# A nanobody against a MULE transposase domain-containing protein

The surface this nanobody covers is mostly helical, with a little loop and strand alongside, and it mixes charged side chains, serines and hydrophobic residues. It belongs to a MULE transposase domain-containing protein from Bacteroidota.

Target sequence: MQKITVQELVEYTRKTSEKTKSNFAHKIKTRVPKEKQETDDDGSGGDYWITSTSCIYNVIKNNSGSFYEGKIDDLLKKIEATELKKIKSMHSRNIEILSSFKDFNHEDIRPVKVLKFEKVQKVHKIYPIDNFPLYLNPNLVFTFEENGKMQIGAIWLVAKIDGFRKTELGMFCELLYRFLVKNYSDNYQISEKFCTAVDTFGAQSITYAEMLAVNMPFLIKKTIDDIKA

Starting nanobody: QVQLQESGGGLVQPGGSLRLSCAASGFTSNRGFMGWVRQAPGEGREWVSAILLRGSYTYYADSVKGRFTIARDNVKNTLYLLMDSLKSDDTAVYYCARQEFFLGFLSVDADYWGQGTQVTVSS

Computed backbone of the complex, before any changes:
Amino acid sequence: MQKITVQELVEYTRKTSEKTKSNFAHKIKTRVPKEKQETDDDGSGGDYWITSTSCIYNVIKNNSGSFYEGKIDDLLKKIEATELKKIKSMHSRNIEILSSFKDFNHEDIRPVKVLKFEKVQKVHKIYPIDNFPLYLNPNLVFTFEENGKMQIGAIWLVAKIDGFRKTELGMFCELLYRFLVKNYSDNYQISEKFCTAVDTFGAQSITYAEMLAVNMPFLIKKTIDDIKA
Amino acid sequence: QVQLQESGGGLVQPGGSLRLSCAASGFTSNRGFMGWVRQAPGEGREWVSAILLRGSYTYYADSVKGRFTIARDNVKNTLYLLMDSLKSDDTAVYYCARQEFFLGFLSVDADYWGQGTQVTVSS
């Protein structure tokens, strides 16, 4: 079975009829690998959002908001340089994201003092649940000390036109937490507070701690069970 | 239906101030850009100022920086242009305009336009 994204699980849950759900589930279970171009190394659908995602990553990693204005100016120049409305709209949406994040309090999603940013090994980017190979690509994985204990957290930046519903964003956060437990719990306490999925277009976030506090449903396993039936 | 209705234009002496208002109705989202485009007699249109409806980004043409302030009242769904230190060169029809996506400041294109309000600065 080919790797499956959380966004595809979200798409499945948004289907309104049993026929469209069944057709989509069949597609996921039977699809074949697409031929990969030599120059597209990351294989993700992130090119649409790459400018805003890159900028936000750097701002969070360096704990510095100084990058936003420069990137907005660059995107404005790119809009002026093209006649294609599709390209203008893509850049405009990245500007909207960056403008929203200029005022964002980054202390809500990372600790003030980070000890180390961990590189995620390629093999750890597949998380199997019931033989379904779920793909995740966390943007930041980081260690810190709190209350005398070595802890680990992570941030996953995701984007979709018109954003995600909160319970849908919770599916990303759930998988992110599972990833941290599986790969890091031998050496670190897993931080529920700093395990965060960020919906960049929707300008919202959710932490695993918040999911627990509001008893948010954990939808990954249920959705997989529905696809398998 | 989206509608944009300007008000607040008039006659003012050089160095004076005016506040333009644009009442917006029929919006189904808070996405995109709104702003002010002006057209002086016998001239082309130009963007004066714009605000991204989501976030904190604002634009000002070089000719009005430091003199004009754009603002939005989200409760009233109204866009304002506060014009201070007015000069005779600011005499124009001022249009409220909305873009679904930012199309550029060199292009004077928008998805929705108001009817315009006249600003005249004369001694």
């Amino acid at each position: 079975m080919q790797k499956i994204t959380v966004q595809e699980l979200v798409e499945y849950t948004r289907k309104t009829s049993e026929k469209t759900k069944s057709n989509f589930a069949h597609k996921i279970k039977t699809r074949v690998p697409k031929e990969k171009q030599e120059t597209d190394d990351d294989g993700s659908g992130g090119d649409y959002w790459i400018t805003s995602t890159s900028c936000i990553y750097n701002v969070i990693k360096n704990n510095s908001g100084s990058f936003y204005e420069g990137k907005i100016d660059d995107l404005l120049k790119k809009i002026e340089a093209t006649e294609l409305k599709k390209i203008k709209s893509m850049h405009s949406r990245n500007i909207e994201i960056l403008s929203s994040f200029k005022d964002f309090n980054h202390e809500d999603i990372r600790p003030v003092k980070v000890l180390k940013f961990e590189k995620v090994q390629k093999v750890h980017k597949i998380y199997p649940i019931d033989n379904f190979p779920l793909y995740l690509n966390p943007n930041l994985v980081f260690t810190f000390e709190e209350n005398g204990k070595m802890q680990i957290g992570a941030i996953w930046l995701v984007a979709k036109i018109d954003g995600f519903r909160k319970t849908e964003l919770g599916m990303f956060c759930e998988l992110l937490y599972r990833f941290l437990v599986k790969n890091y719990s031998d050496n670190y306490q897993i931080s529920e507070k700093f395990c965060t999925a960020v919906d960049t277009f929707g300008a919202q976030s959710i932490t695993y701690a918040e999911m627990l506090a509001v008893n948010m449903p954990f939808l990954i396993k249920k959705t997989i069970d529905d696809i398998k039936a | 239906q989206v509608q944009l209705q300007e008000s607040g234009g008039g006659l003012v002496q050089p160095g004076g101030s005016l506040r333009l208002s644009c009442a917006a109705s029929g919006f189904t989202s808070n996405r995109g850009f709104m702003g002010w485009v002006r057209q002086a007699p016998g001239e082309g249109r130009e963007w004066v100022s714009a605000i991204l409806l989501r976030g904190s980004y604002t634009y000002y043409a070089d000719s009005v920086k430091g003199r004009f302030t754009i603002a939005r009242d989200n409760v009233k769904n109204t866009l304002y242009l506060l014009m201070d230190s007015l000069k005779s060169d600011d005499t124009a029809v001022y249009y409220c305009a909305r873009q679904e996506f930012f199309l550029g400041f060199l292009s004077v294109d928008a998805d929705y336009w108001g009817q315009g309000t006249q600003v005249t600065v004369s001694s």

The structures and binding effects described here all come from a structure prediction model, and none has been measured at the bench. Residues are numbered sequentially along each chain, not by an antibody scheme. Substitutions fall in the binder's three variable loops, CDR1, CDR2 and CDR3. Each design is built on and compared with the baseline, the best design so far.

## The binder's variable loops

The first design has lysine in place of Arg54, tyrosine in place of Ser56 and leucine in place of Phe101. It performs about the same as the start in silico, and the baseline stays. The model cannot place either nanobody reliably on the target, so there are no contacts to compare.

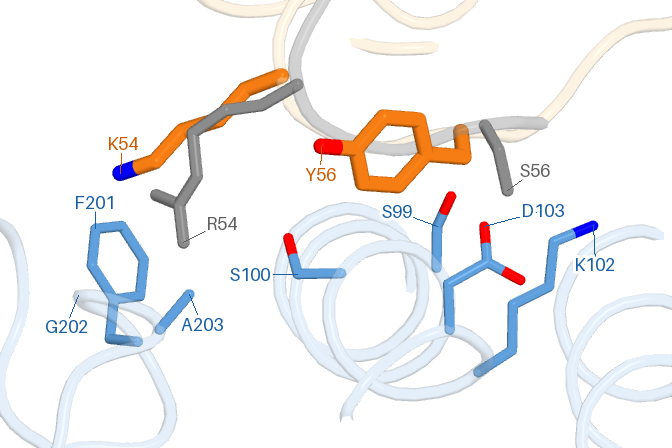
Lysine in place of Arg54 and tyrosine in place of Ser56, near target Ser99, Asp103 and Phe201, with old side chains gray, new ones orange and target residues blue. Throughout, dashed lines are the polar contacts of just the one model drawn; the discussion ignores those that don't recur across predictions.

With valine in place of Arg31, serine in place of Gly55 and lysine in place of Phe101, the design is inferior by the score and is set aside. All three loops change and the binding position remains uncertain, so no contact explains the decline.

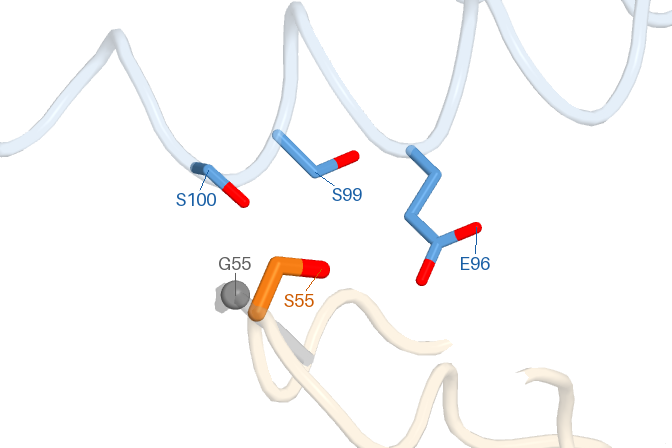
Serine in place of Gly55, with target Glu96, Ser99 and Ser100.

Alanine in place of Gly32 and lysine in place of Glu100 leave the nanobody about as likely to bind, by the model. Adding a methyl group in CDR1 and reversing a charge in CDR3 does not settle it on the target. The start remains the baseline.

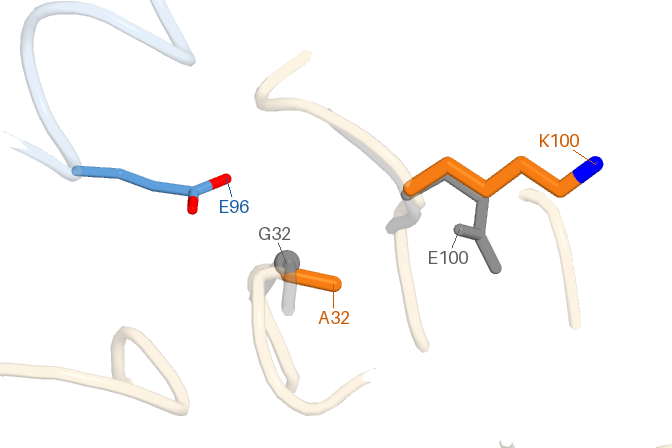
Alanine in place of Gly32 and lysine in place of Glu100, with target Glu96.

A design with valine in place of Leu52 and isoleucine in place of Leu106 far outperforms the start in silico and becomes the baseline. Where there was no dependable arrangement, Val52 in CDR2 now rests against target Glu96 and Ser99, and Ile106 in CDR3 against target Glu80. Both substitutions stay hydrophobic but branch closer to the backbone, which suggests a better fit of shape. Their contributions cannot be separated here.

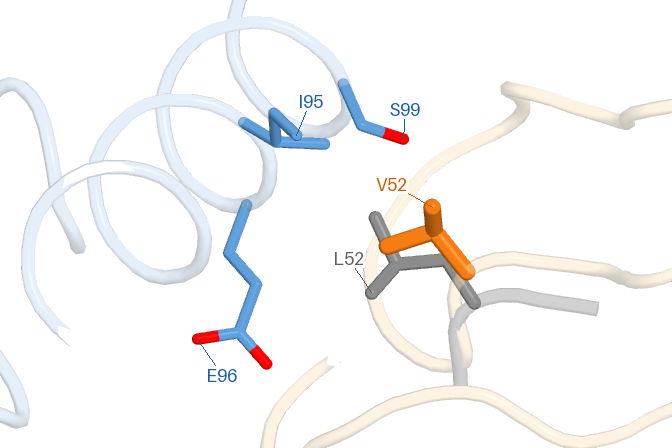
Valine in place of Leu52, with target Ile95, Glu96 and Ser99.

## The loops along the target's helices

Next come glycine in place of Ser56, proline in place of Phe101 and leucine in place of Ile106. The modelled interaction gets stronger, and all three are carried forward. Position 56 keeps its backbone hydrogen bond to target Ser99 but gives up a bond to target Asp103. Phe101 lay against target Ser89, Ser92 and Arg93, whereas proline meets only Ser89. At 106, packing on target Glu80 gives way to a backbone hydrogen bond.

Elsewhere, binder Gly55 gains a backbone bond to target Lys102, while binder Tyr57 and Phe105 leave target Leu76. Flexible glycine and rigid proline may help by shaping their loops, though neither is tested alone. Since leucine is back at 106, isoleucine is evidently dispensable in this setting.

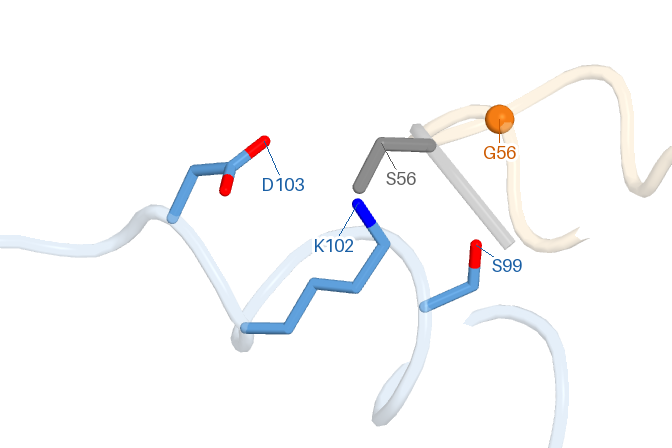
Glycine in place of Ser56, with target Ser99, Lys102 and Asp103.

Isoleucine in place of Phe33, alanine in place of Gly56 and asparagine in place of Tyr57 make binding far less likely, by the model, and are dropped. In the baseline, Phe33 covers target Leu76 and Ile95, while Tyr57 lies against target Glu69 and Ile72 and hydrogen-bonds to target Asp73. Gly56 and Tyr57 also make backbone bonds to target Ser99. The variant has no reliable placement, perhaps because two broad aromatic surfaces are gone or because alanine restricts the CDR2 turn.

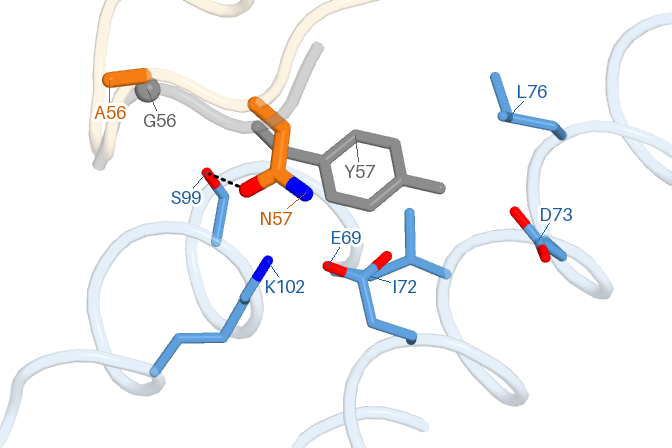
Asparagine in place of Tyr57 and alanine in place of Gly56, with target Glu69, Ile72, Asp73 and Ser99.

Tyrosine in place of Arg31, on its own, underperforms in silico and is not kept. The arginine packs against target Glu96 and Phe201 and forms salt bridges with target Glu96 and Asp162, although it sits near the like charge of target Arg93. Tyrosine still touches Asp162 and Phe201 but, being neutral, forms no salt bridge. The attraction to the acids appears to be worth more than relief from the repulsion.

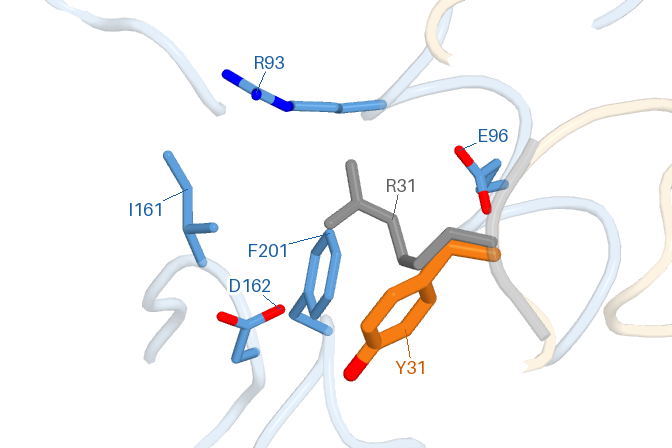
Tyrosine in place of Arg31, with target Arg93, Glu96, Asp162 and Phe201.

Histidine in place of Phe102 is superior by the score and joins the baseline. The phenylalanine lay against target Leu76 and Ile79 and made a backbone hydrogen bond to target Ser92, whereas histidine only grazes target Lys85 and Ser89. Binder Phe105 now takes over the backbone bond to Ser92 and packs against that residue and target Ile95.

Other contacts go: binder Phe33 leaves target Ile95, binder Pro101 leaves target Ser89, and binder Leu103 loses its backbone bond to target Lys88. The gain probably comes from a rearranged CDR3, since the histidine itself contributes so little contact. A substitution can matter mostly through its neighbours.

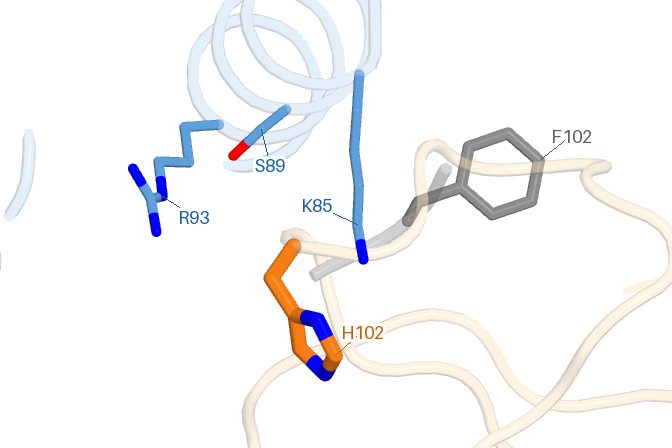
Histidine in place of Phe102, with the old binder laid onto the new pose beside target Lys85, Ser89 and Arg93.

## Around target Glu96 and Ser99

With asparagine in place of Arg31, asparagine in place of Gly32 and phenylalanine in place of Tyr57, the modelled interaction gets much weaker, and the baseline stands. No dependable complex is predicted. The design removes the charge that pairs with target Glu96, adds bulk where Gly32 makes a backbone bond to that same acid, and deletes the hydroxyl that can bond to target Asp73. Any of these could contribute.

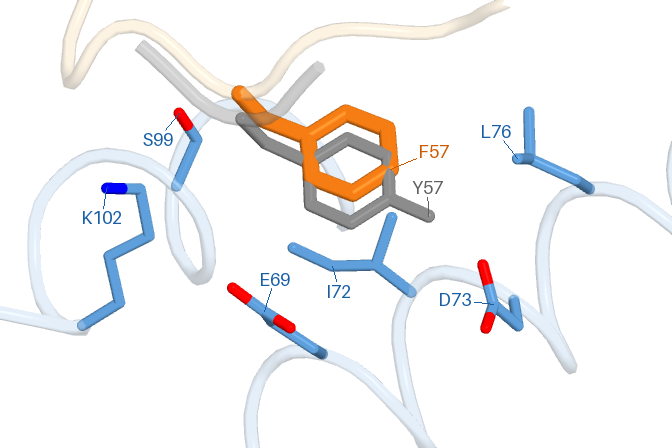
Phenylalanine in place of Tyr57, with target Glu69, Ile72 and Asp73.

Lysine in place of Arg31, serine in place of Arg54 and glutamate in place of Gly104 give a far inferior design by the score, which is discarded. In the baseline, Arg54 hydrogen-bonds to target Ser100 and to the backbone of target Phe201, while Gly104 brushes target Ile79, Lys88 and Ser92. Lysine keeps the charge at 31, but serine lacks arginine's reach and glutamate may disturb CDR3. These remain guesses, as the model cannot place the variant with confidence.

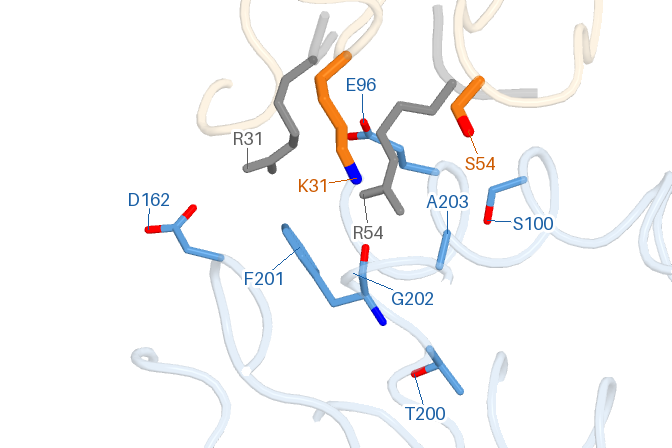
Serine in place of Arg54 and lysine in place of Arg31, with target Glu96, Ser100, Asp162 and Phe201.

Glutamine in place of Pro101, paired with phenylalanine in place of Leu106, underperforms by a wide margin in silico, and neither is kept. In the current baseline, Pro101 rests on target Glu96 and Leu106 on target Leu76. Glutamine only skims target Ser89, and the new ring at 106 sits on target Ile79 and Glu80. Binder Phe105 trades its hold on target Ser92 for contact with Leu76, and binder Gly56 loses its bond to target Ser99. The pair seems to undo the favorable CDR3 arrangement.

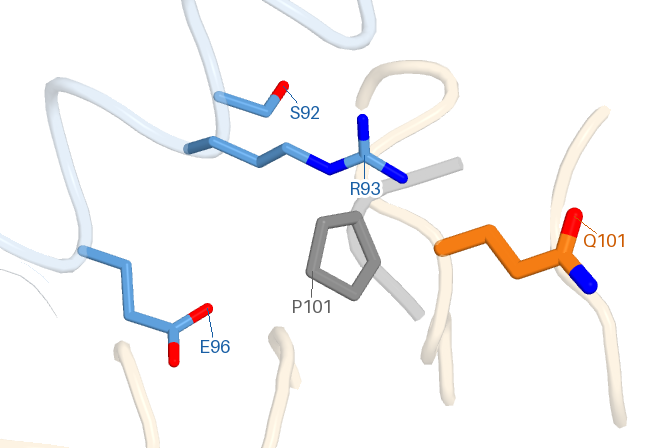
Glutamine in place of Pro101, with target Ser92, Arg93 and Glu96.

The single substitution of asparagine in place of Gly55 leaves the nanobody far less likely to bind, by the model, so glycine stays. Gly55 makes a backbone hydrogen bond to target Lys102, and with asparagine the whole binding position becomes uncertain. A backbone bond needs no particular side chain, so the likely problem is crowding, or a turn geometry that glycine adopts more easily.

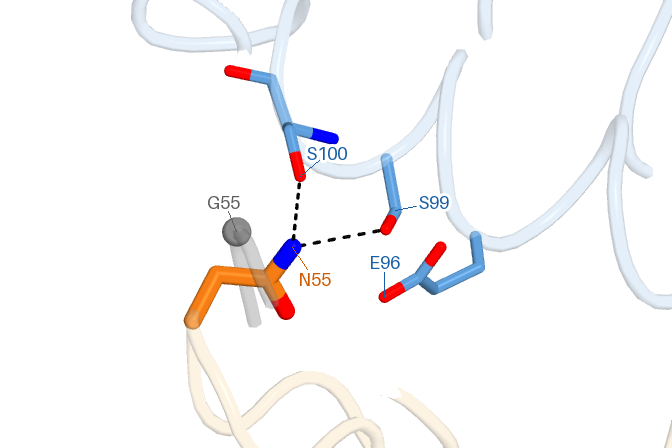
Asparagine in place of Gly55, with target Glu96, Ser99 and Ser100.

When the binder carries isoleucine in place of Arg31 and glycine in place of Arg54, the modelled interaction gets far weaker, and both arginines are retained. Neither replacement can supply the old side-chain links, the salt bridge from 31 to target Glu96 or the hydrogen bonds from 54 to target Ser100 and Phe201. That may be why no settled arrangement emerges.

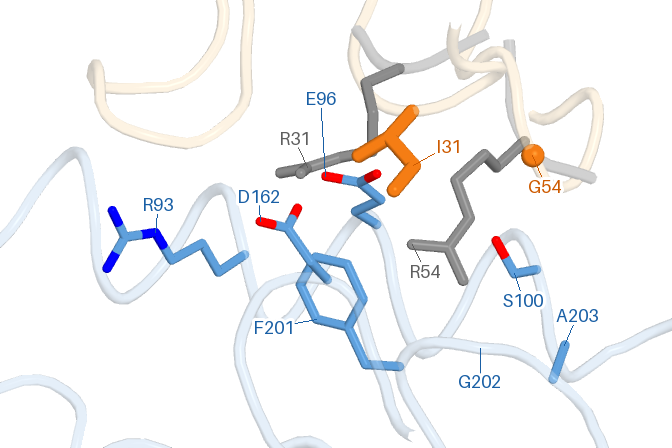
Glycine in place of Arg54 and isoleucine in place of Arg31, with target Glu96, Ser100, Asp162 and Phe201.

## Across the site, from target Asp73 to Phe201

A design with arginine in place of Tyr57 and phenylalanine in place of His102 is far inferior by the score and goes no further. Arginine might look suited to target Glu69 and Asp73, but it lacks the ring that lies against target Ile72, and the nanobody loses its defined placement. Phenylalanine at 102 also reverses an earlier gain, so arginine cannot take all the blame.

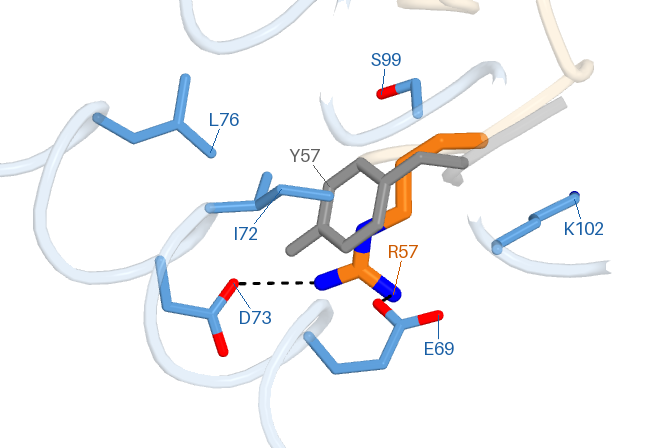
Arginine in place of Tyr57, with target Glu69, Ile72 and Asp73.

Serine in place of Arg31 together with arginine in place of Tyr57 greatly underperforms in silico, leaving the baseline unchanged. His102 is present this time, yet the complex is again uncertain. Any attraction between the new arginine and the target's acids apparently fails to make up for losing both the tyrosine contacts and the salt bridge to target Glu96.

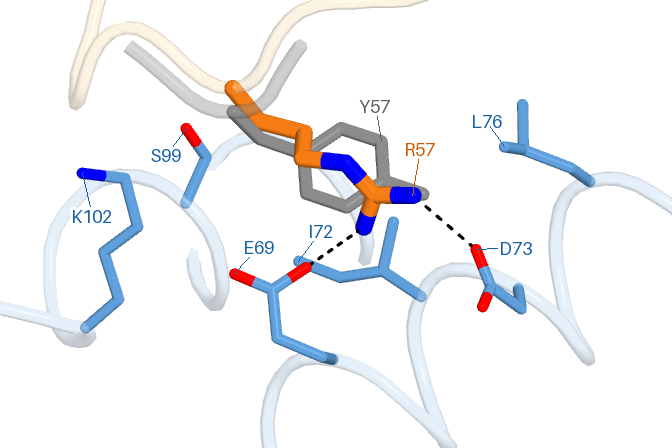
Arginine in place of Tyr57, among target Glu69, Asp73, Leu76 and Ser99.

Alanine in place of Arg54, tyrosine in place of Phe105 and tryptophan in place of Ser107 make binding much less likely, by the model, and are not adopted. The nanobody shifts on the target. Ala54 keeps the backbone bond to target Ser99 but loses those to target Ser100 and Phe201. The ring at 105 moves from target Ser92, Ile95 and Glu96 to target Lys88. Ser107 lightly touched that lysine, whereas tryptophan finds no lasting partner.

Binder Phe33 gains packing on target Ser92 and Ile95, and binder Gly56 loses its bond to Ser99. Binder Arg31 gains a bond to the backbone of target Phe201 and moves away from target Arg93, but stops packing on Glu96. The new contacts do not seem to repay the lost ones.

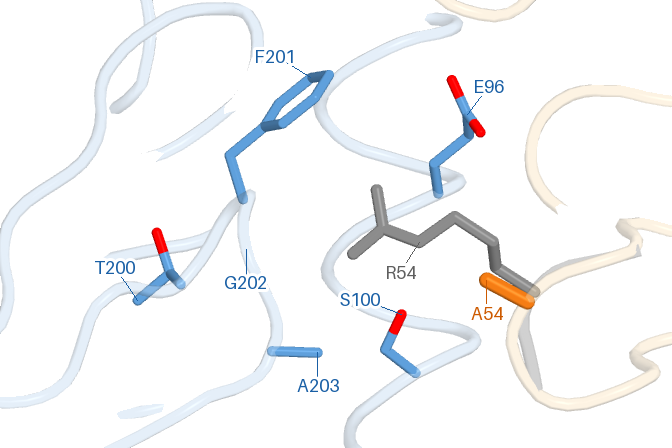
Alanine in place of Arg54, with target Glu96, Ser100 and Phe201.

With asparagine in place of Tyr57 as the only substitution, the modelled interaction gets much weaker, and tyrosine stays. The model finds no trustworthy position for this variant. Asparagine can form hydrogen bonds, but it is probably too short to cover target Glu69 and Ile72 while reaching Asp73. This substitution, seen earlier in combination, is enough by itself to cause a large decline.

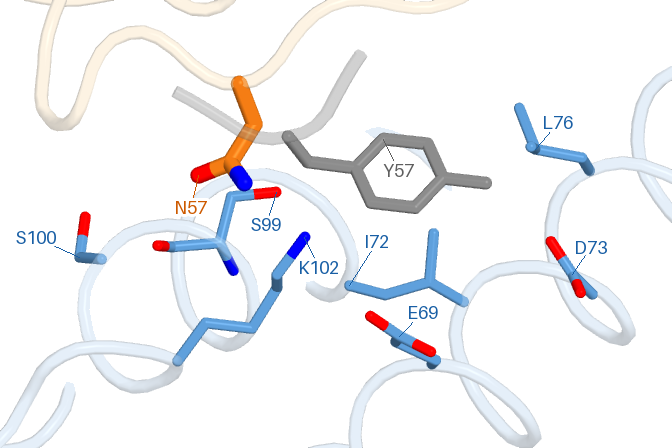
Asparagine in place of Tyr57, with target Glu69, Ile72, Asp73 and Ser99.

## The whole interface

The best design overall is the one that introduces histidine in place of Phe102. It also carries valine in place of Leu52, glycine in place of Ser56 and proline in place of Phe101. It far outperforms the start in silico, and its interface is predicted with confidence.

Final nanobody: QVQLQESGGGLVQPGGSLRLSCAASGFTSNRGFMGWVRQAPGEGREWVSAIVLRGGYTYYADSVKGRFTIARDNVKNTLYLLMDSLKSDDTAVYYCARQEPHLGFLSVDADYWGQGTQVTVSS

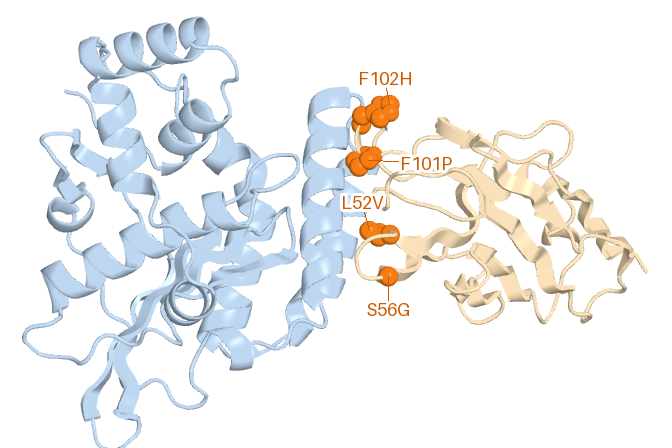
The final complex, with the target pale blue, the binder pale orange and the side chains that differ from the start as orange spheres.

The predictions favor a binder gathered around the target helix that bears Ser92, Glu96 and Ser99. In CDR1, they favor arginine at 31 to pair with target Glu96 and pack on target Phe201, beside the backbone bond from Gly32. In CDR2, they favor compact valine at 52, a long hydrogen-bond donor such as arginine at 54, glycines at 55 and 56 for close backbone contact, and tyrosine at 57 for both packing and hydrogen bonding. In CDR3, they favor Pro101 and His102, with Phe105 seated on target Ser92 and Ile95 and Leu106 on target Leu76.

The evidence is cleanest at binder positions 31, 55, 57 and 102, each of which is changed alone, while the rest depends on combined substitutions. By the model, the things to avoid are removing the charge at 31, adding bulk at 55, replacing the tyrosine at 57 and, less certainly, shortening Arg54 or enlarging CDR3 residues in ways that draw position 105 away from target Ser92.